# Mutating a minibinder against a RelE/ParE family toxin

The target is a type II toxin-antitoxin system RelE/ParE family toxin from Flavobacteriales.

Target sequence: MVERLEIAYSRKFVHSLDSQLNILFREGILNRIDRAEEMVGEVYEFIENNLDKAVDTPEKVHVAEKKYLRYMVNDKITWFFFFKQEVGKVIMNHVLNNQSPDFSEL

Starting binder: QEVFYTIKVVRVRGIDDDGNVVEFKLLVLQPEGSPPVVARPVSRRRSRSGRRARVRFPVEVDGRVYEREAIVNV

This is the structural model for those sequences.
């Protein structure tokens, strides 16, 4: 039996997810609050169920977190959930997207 | 100093205005060292109807059960 790691979320993670949702509103990809709320739920379920799919953050990417999860929002937008792994737990710390030049190869 | 959260999506049952049981998912956010904070409904098990309903459901905080209300897509 594989023991599941405890997942903690930082305030930065929560705020950066909100910032990413606001970008989707500004770009017209989202236009309904209830759909944004559904997406938030989908993100947290994805993290809970897909932590084993995380990959190492490349050293050339200037991010302190050593691992990330990749989440495709649509055919143009991908979110990256960066996290640190500690004894018995994971700290989800930041949400960034693929529109930054530093993340184009992820 | 940083504040950390436990964030879970849980399945709950609520009652609509007609007395029907509605199952949906609830986002529960809990700051570390604090009582759980009930978040908004995030989806229903089947979402093809497009219909919205007012649903009442229980929430437990510090061992006490409170009734909360939300509008969900049913």

Every structure and outcome here comes from computational prediction, not from measurement.

## Pro58 to Phe

The binder's Pro58, in its fourth strand, has no steady contact with the target. Does Phe here improve on the starting design?

Prediction: Yes, an improvement, and this mutant becomes the baseline. Phe58 makes no steady contact either, so the interface does not explain the gain. Phe may simply suit a strand better than proline does.

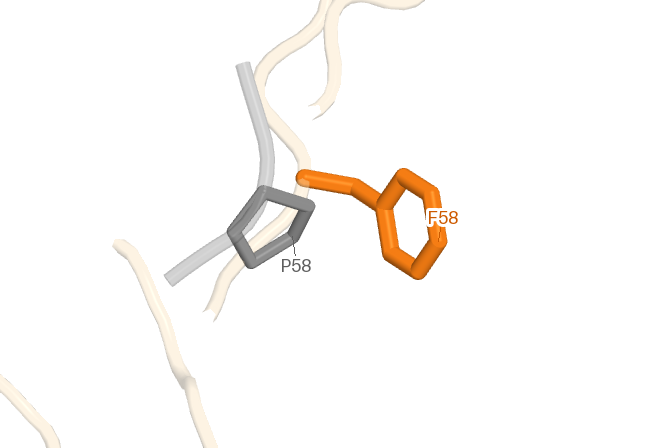
Pro58 to Phe, with no target residue near enough to draw; close-ups show old side chains in gray, new ones in orange and target residues in blue. These views use one predicted model apiece and draw its polar contacts as dashes; the text goes by what most predictions agree on, which may be fewer bonds.

## Ile7 to Phe, Val42 to Ile and Ser43 to Ala

The binder's Ile7, in the first strand, rests against target Tyr9 and Tyr44. In a binder loop, Val42 meets target Glu37 and Gly41, while Ser43 grazes Asp34 and Glu38. Do these mutations make the binder stickier?

Prediction: No, far less sticky. The mutant has no reliable placement on the target. Larger side chains at 7 and 42 could crowd the interface, but the three effects cannot be separated.

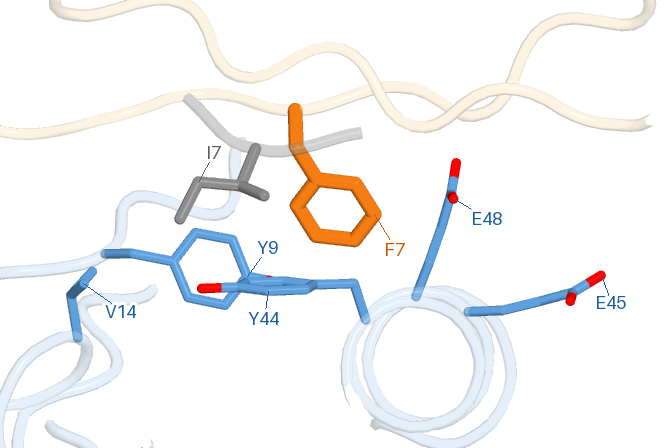
Ile7 to Phe, with target Tyr9, Val14, Tyr44, Glu45 and Glu48.

## Tyr5 to Trp

The binder's Tyr5, in the first strand, forms a backbone-to-backbone hydrogen bond with target Tyr9 and lies against Tyr9 and Arg11. With Trp, is binding tightened or loosened?

Prediction: Loosened, by the look of it. The hydrogen bond survives, but the packing is lost, as is binder Val42's contact with target Glu37. The larger ring probably fits this surface less well.

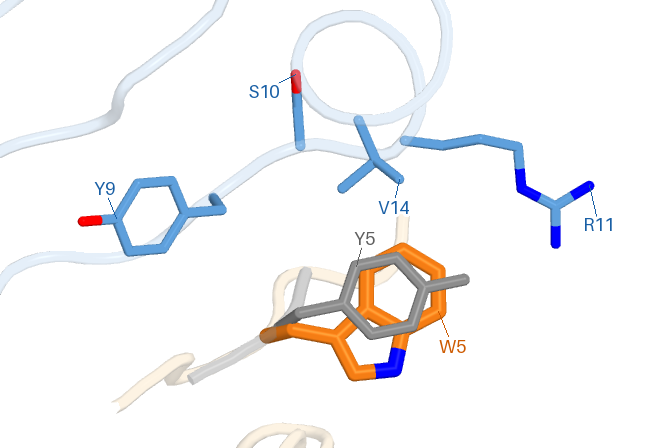
Tyr5 to Trp, with target Tyr9, Ser10, Arg11 and Val14.

## Arg45 to Val

The binder's Arg45, in a loop, has a backbone hydrogen bond to target Glu38. Is the Val mutant an improvement over the baseline?

Prediction: Yes, an improvement, and it is carried forward. Val45 has no steady target contact, but its neighbor Arg44 now forms salt bridges with target Asp34 and Glu38, while also approaching the like-charged Arg32. The loop apparently settles so that Arg44 can use this acidic patch.

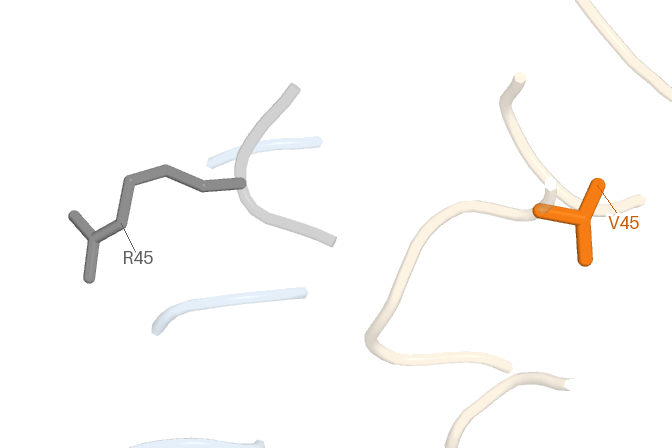
Arg45 to Val, with the old binder laid onto the new pose and no target residue near enough to draw.

## Pro31 to Glu

The binder's Pro31, in the second strand, makes no lasting target contact. Does Glu make the binder stickier?

Prediction: No, less sticky. Glu31 also finds no partner, and binder Tyr5 gains a contact with target Val14. Neither observation explains the decline.

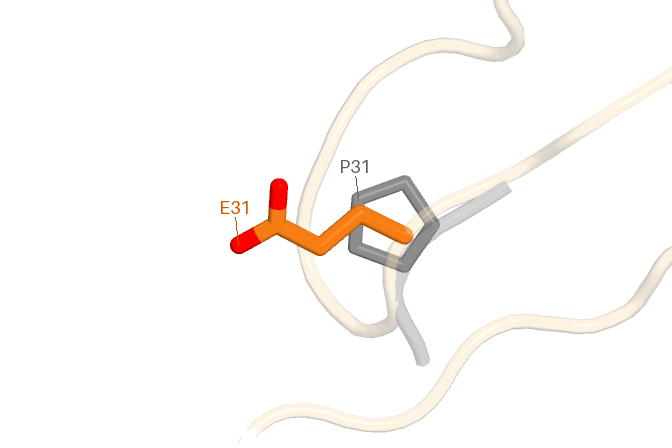
Pro31 to Glu, with no target residue within drawing range.

## Glu32 to Ile, Pro36 to Glu and Val38 to Ala

The binder's loop residue Glu32 sits near target Glu6, another negative charge. Binder Pro36, in a loop, and Val38, in the third strand, have no steady target contacts. Do these mutations tighten or loosen binding?

Prediction: They appear to tighten it, and all three join the baseline. Ile32 nestles against target Ala8, and binder Arg40 gains a salt bridge with target Glu37. Glu36 and Ala38 make no steady contact. Trading repulsion for hydrophobic contact is a plausible benefit, though no mutation can be credited alone.

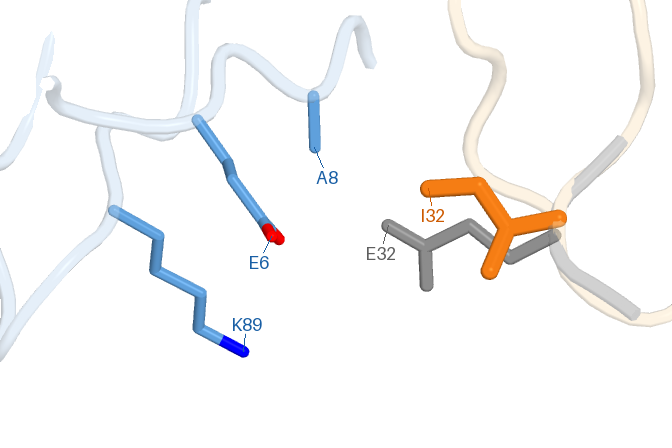
Glu32 to Ile, with target Glu6, Ala8 and Lys89.

## Leu27 to Phe

The binder's Leu27, in the second strand, leans on target Tyr44. Does the Phe mutant improve on the baseline?

Prediction: No, it is a large step backward. Phe27 touches target Gly41, Tyr44 and Glu45, but the binder shifts. It gains contacts with target Val14 and a backbone hydrogen bond to Arg11, while the binder-to-target pairings Tyr5–Arg11, Lys8–Glu48 and Val9–Gly41 break. The ring probably cannot fit without displacing the binder.

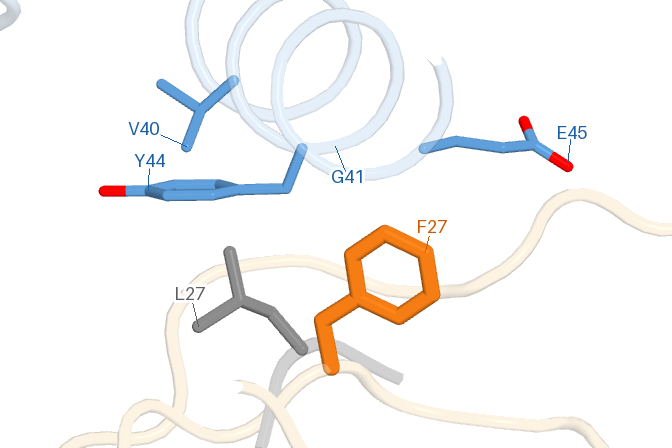
Leu27 to Phe, with target Val40, Gly41, Tyr44 and Glu45.

## Leu27 to Tyr, Ser43 to Gln and Arg44 to Glu

Binder Leu27 contacts target Tyr44, and binder Ser43 brushes target Glu38. Binder Arg44 pairs with target Asp34 and Glu38, close to Arg32. Is this mutant stickier?

Prediction: No, much less sticky. No dependable binding arrangement emerges. Tyr27 may crowd its site as Phe seems to, and Glu44 would face two acidic residues, but the individual effects are unresolved.

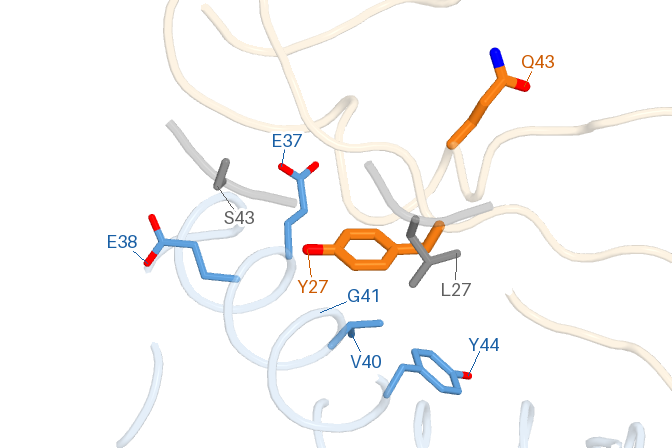
Leu27 to Tyr and Ser43 to Gln, with target Glu37, Glu38, Val40, Gly41 and Tyr44.

## Leu27 to Asp

Binder Leu27 offers a nonpolar surface to target Tyr44. With Asp in its place, is binding tightened or loosened?

Prediction: Greatly loosened, it seems. The binder's position becomes uncertain. Asp would put a charge against the aromatic ring, which is costly if water is excluded. Together with the Phe result, this suggests that the site needs both leucine's hydrophobicity and its shape.

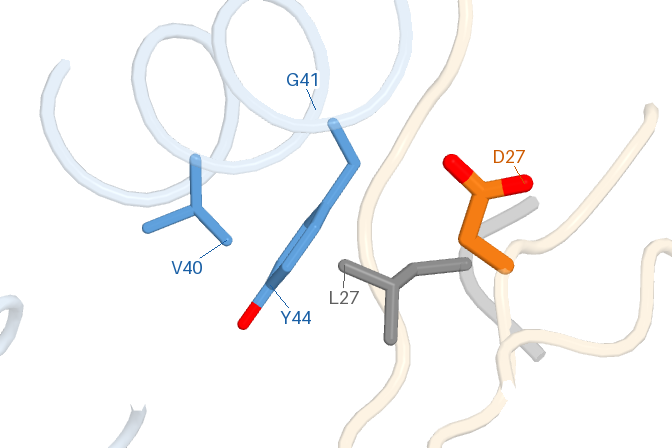
Leu27 to Asp, with target Val40, Gly41 and Tyr44.

## Ile7 to Val, Lys25 to Tyr and Val42 to Lys

Binder Ile7 touches target Tyr9 and Tyr44, and binder Val42 touches target Glu37 and Gly41. Lys25, in the binder's second strand, lies along target Glu45 and forms a salt bridge with it. Is this mutant an improvement?

Prediction: No, a major step backward. The complex cannot be modelled with confidence. Shortening residue 7, removing a salt bridge and putting a long, charged side chain at 42 could each contribute.

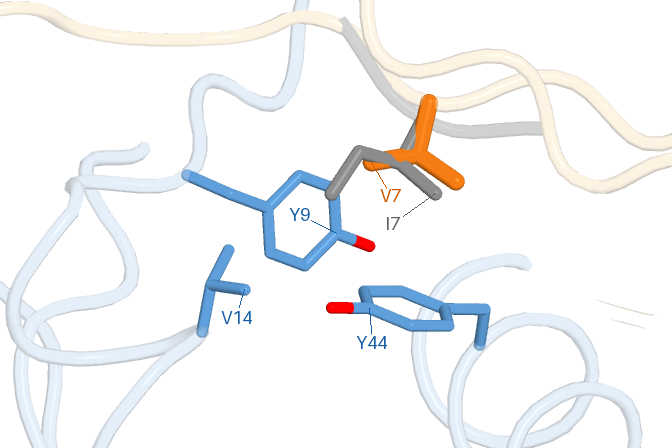
Ile7 to Val, with target Tyr9, Val14 and Tyr44.

## Glu2 to Met

Glu2, in a loop at the binder's N-terminus, only skims target Ser10. Does Met make the binder stickier?

Prediction: No, about equally sticky, so Glu2 stays. Met2 has no steady contact, and binder Val3 loses touch with target Arg11. This edge of the interface seems to contribute little.

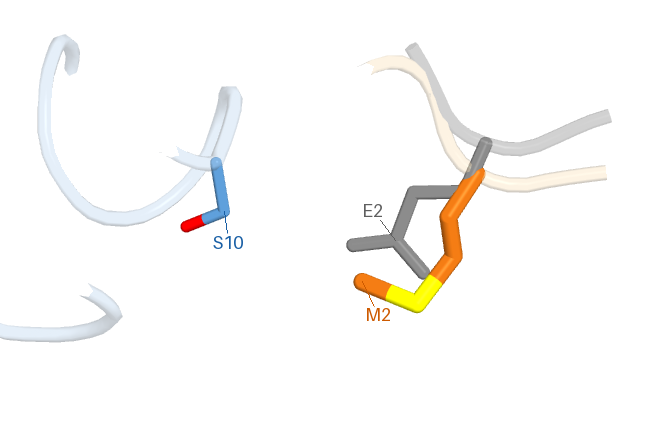
Glu2 to Met, with target Ser10.

## Arg44 to Lys

Binder Arg44 bridges to target Asp34 and Glu38 from its loop, with target Arg32 nearby. Does Lys tighten or loosen binding?

Prediction: Seemingly neither, and the baseline keeps Arg44. Lys44 retains the Asp34 salt bridge but loses both the Glu38 bridge and the close approach to Arg32, changes that may offset each other. Binder Val3 again loses its contact with target Arg11.

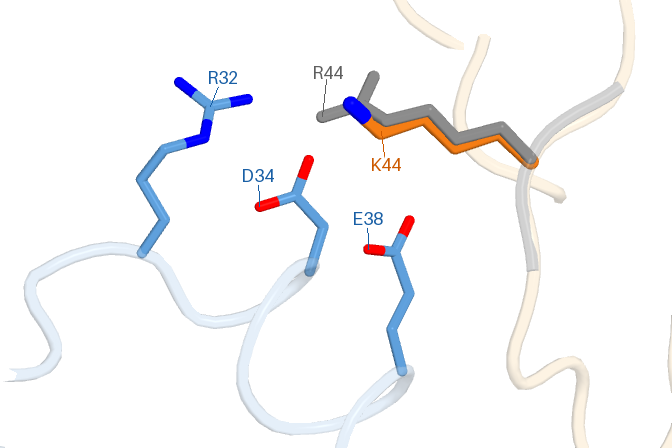
Arg44 to Lys, with target Arg32, Asp34 and Glu38.

## Lys25 to Asn

Binder Lys25 meets target Glu45 through both packing and charge. Is the Asn mutant an improvement over the baseline?

Prediction: No, it is a step backward. Asn25 makes no steady contact, and binder Arg44 also loses its salt bridges and its proximity to target Arg32. Asn probably lacks the reach and charge to engage Glu45.

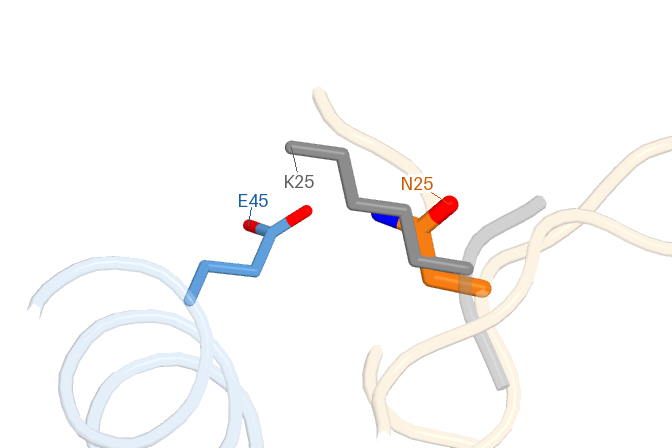
Lys25 to Asn, with target Glu45.

## Lys8 to Val

Lys8, in the binder's first strand, forms a salt bridge with target Glu48. Does Val make the binder stickier?

Prediction: No, far less sticky. Val8 has no lasting target contact. Valine generally suits strands, so the lost charge pair is the likeliest cause.

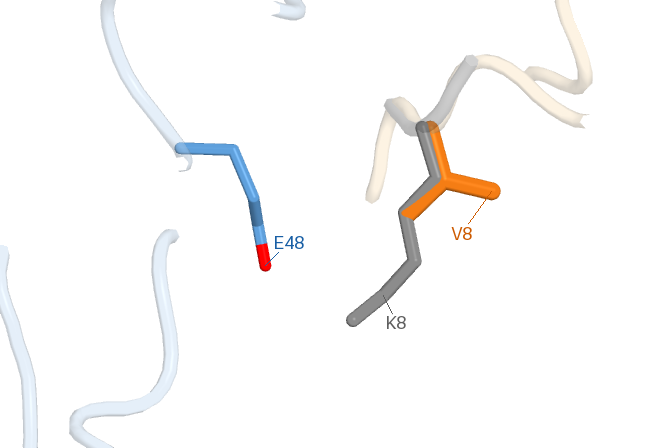
Lys8 to Val, with target Glu48.

## Ile7 to Tyr

Binder Ile7 sits against the rings of target Tyr9 and Tyr44. With Tyr at this position, is binding tightened or loosened?

Prediction: Sharply loosened, by all appearances. No trustworthy placement is found. Another ring probably does not fit beside the target's tyrosines, which is consistent with the earlier mutant containing Phe7.

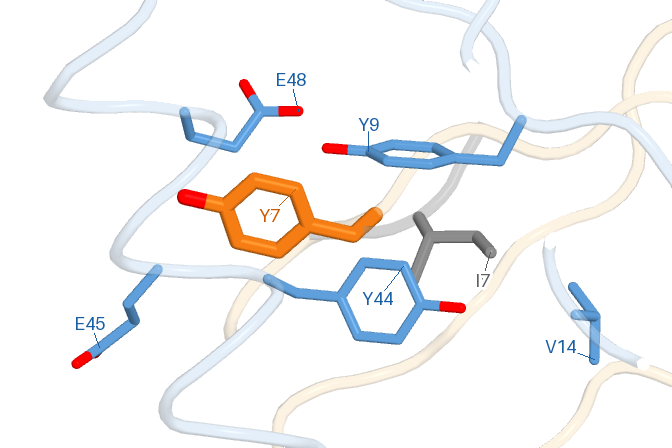
Ile7 to Tyr, with target Tyr9, Val14, Tyr44, Glu45 and Glu48.

## Val42 to Pro

The binder's loop residue Val42 lies against target Glu37 and Gly41. Does the Pro mutant improve on the baseline?

Prediction: No, it is a large setback. Pro42 has no steady contact, and the binder moves. As with Phe27, it gains contacts around target Arg11 and Val14 but loses the binder-to-target pairings Tyr5–Arg11, Lys8–Glu48 and Val9–Gly41. Proline may bend the loop away from a spot that valine fits closely.

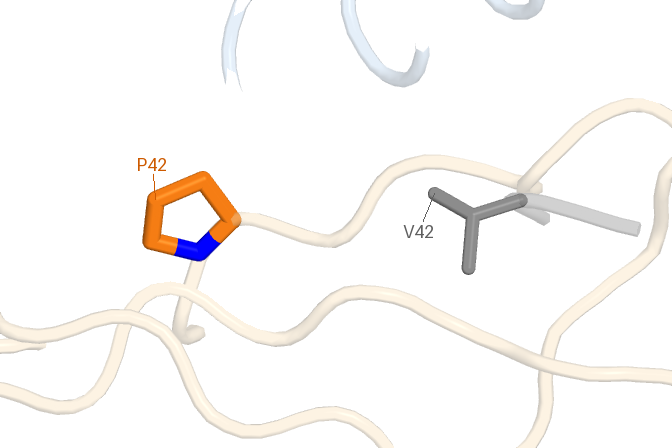
Val42 to Pro, with the old binder laid onto the new pose and no target residue close enough to show.

## Ile7 to Leu

Binder Ile7 contacts both Tyr9 and Tyr44 of the target. Does its isomer Leu make the binder stickier?

Prediction: No, much less sticky. Leu7 touches target Tyr44 and Glu48 but not Tyr9. The binder shifts, bringing its Leu29 and Val42 against target Tyr44 and breaking the same three pairings as Pro42. Since Leu matches Ile in size and hydrophobicity, the branching of the side chain probably matters.

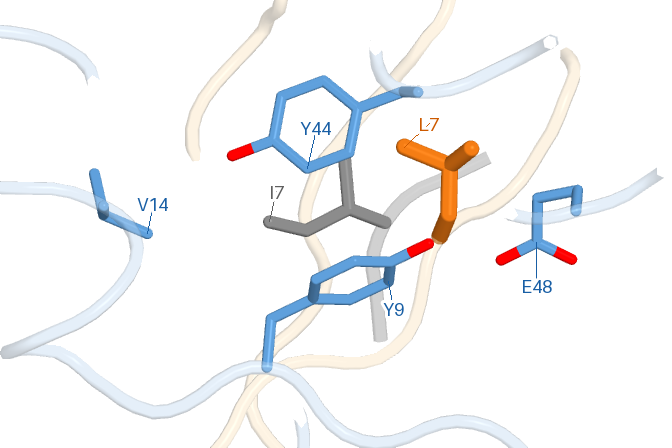
Ile7 to Leu, with target Tyr9, Val14, Tyr44 and Glu48.

## The best design and what the target wants

The best design carries Glu32 to Ile, Pro36 to Glu, Val38 to Ala, Arg45 to Val and Pro58 to Phe. It is predicted to bind far better than the starting design, and its interface is modelled with confidence.

Final binder: QEVFYTIKVVRVRGIDDDGNVVEFKLLVLQPIGSPEVAARPVSRVRSRSGRRARVRFFVEVDGRVYEREAIVNV

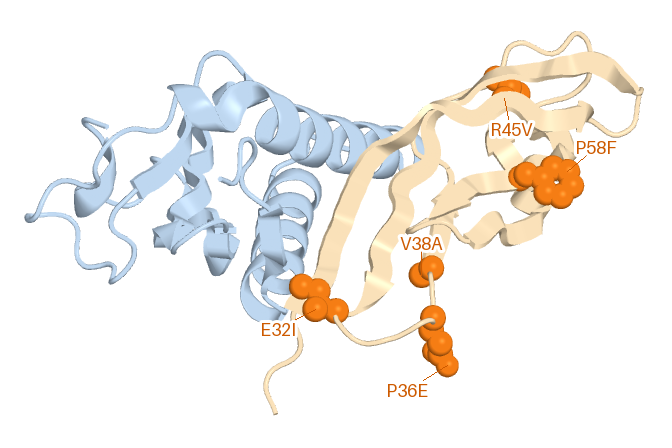
The final complex, with the target in pale blue, the binder in pale orange and side chains that differ from the start as orange spheres.

The predictions favor keeping the closely fitted center: binder Ile7 against target Tyr9 and Tyr44, Leu27 against Tyr44, and Val42 against Glu37 and Gly41. Every mutant altering one of these nonpolar residues fares far worse. Binder Tyr5, with its backbone bond to target Tyr9, is preferred over Trp. Binder Phe4 and Val9 add packing but are not tested.

Around that center, the predictions favor long, positive side chains facing the target's acidic residues: binder Lys8 for Glu48, Lys25 for Glu45, and Arg or Lys at 44 for Asp34. Binder Arg40 also pairs with target Glu37. Nonpolar Ile32 beside target Ala8 looks helpful, though it is tested only in combination.

The predicted gains all come from mutations outside the center. The changes to avoid are aromatic rings at binder positions 7 and 27, even the modest swap to Leu at 7, a negative charge at 27, proline at 42, and loss of the lysines at 8 and 25.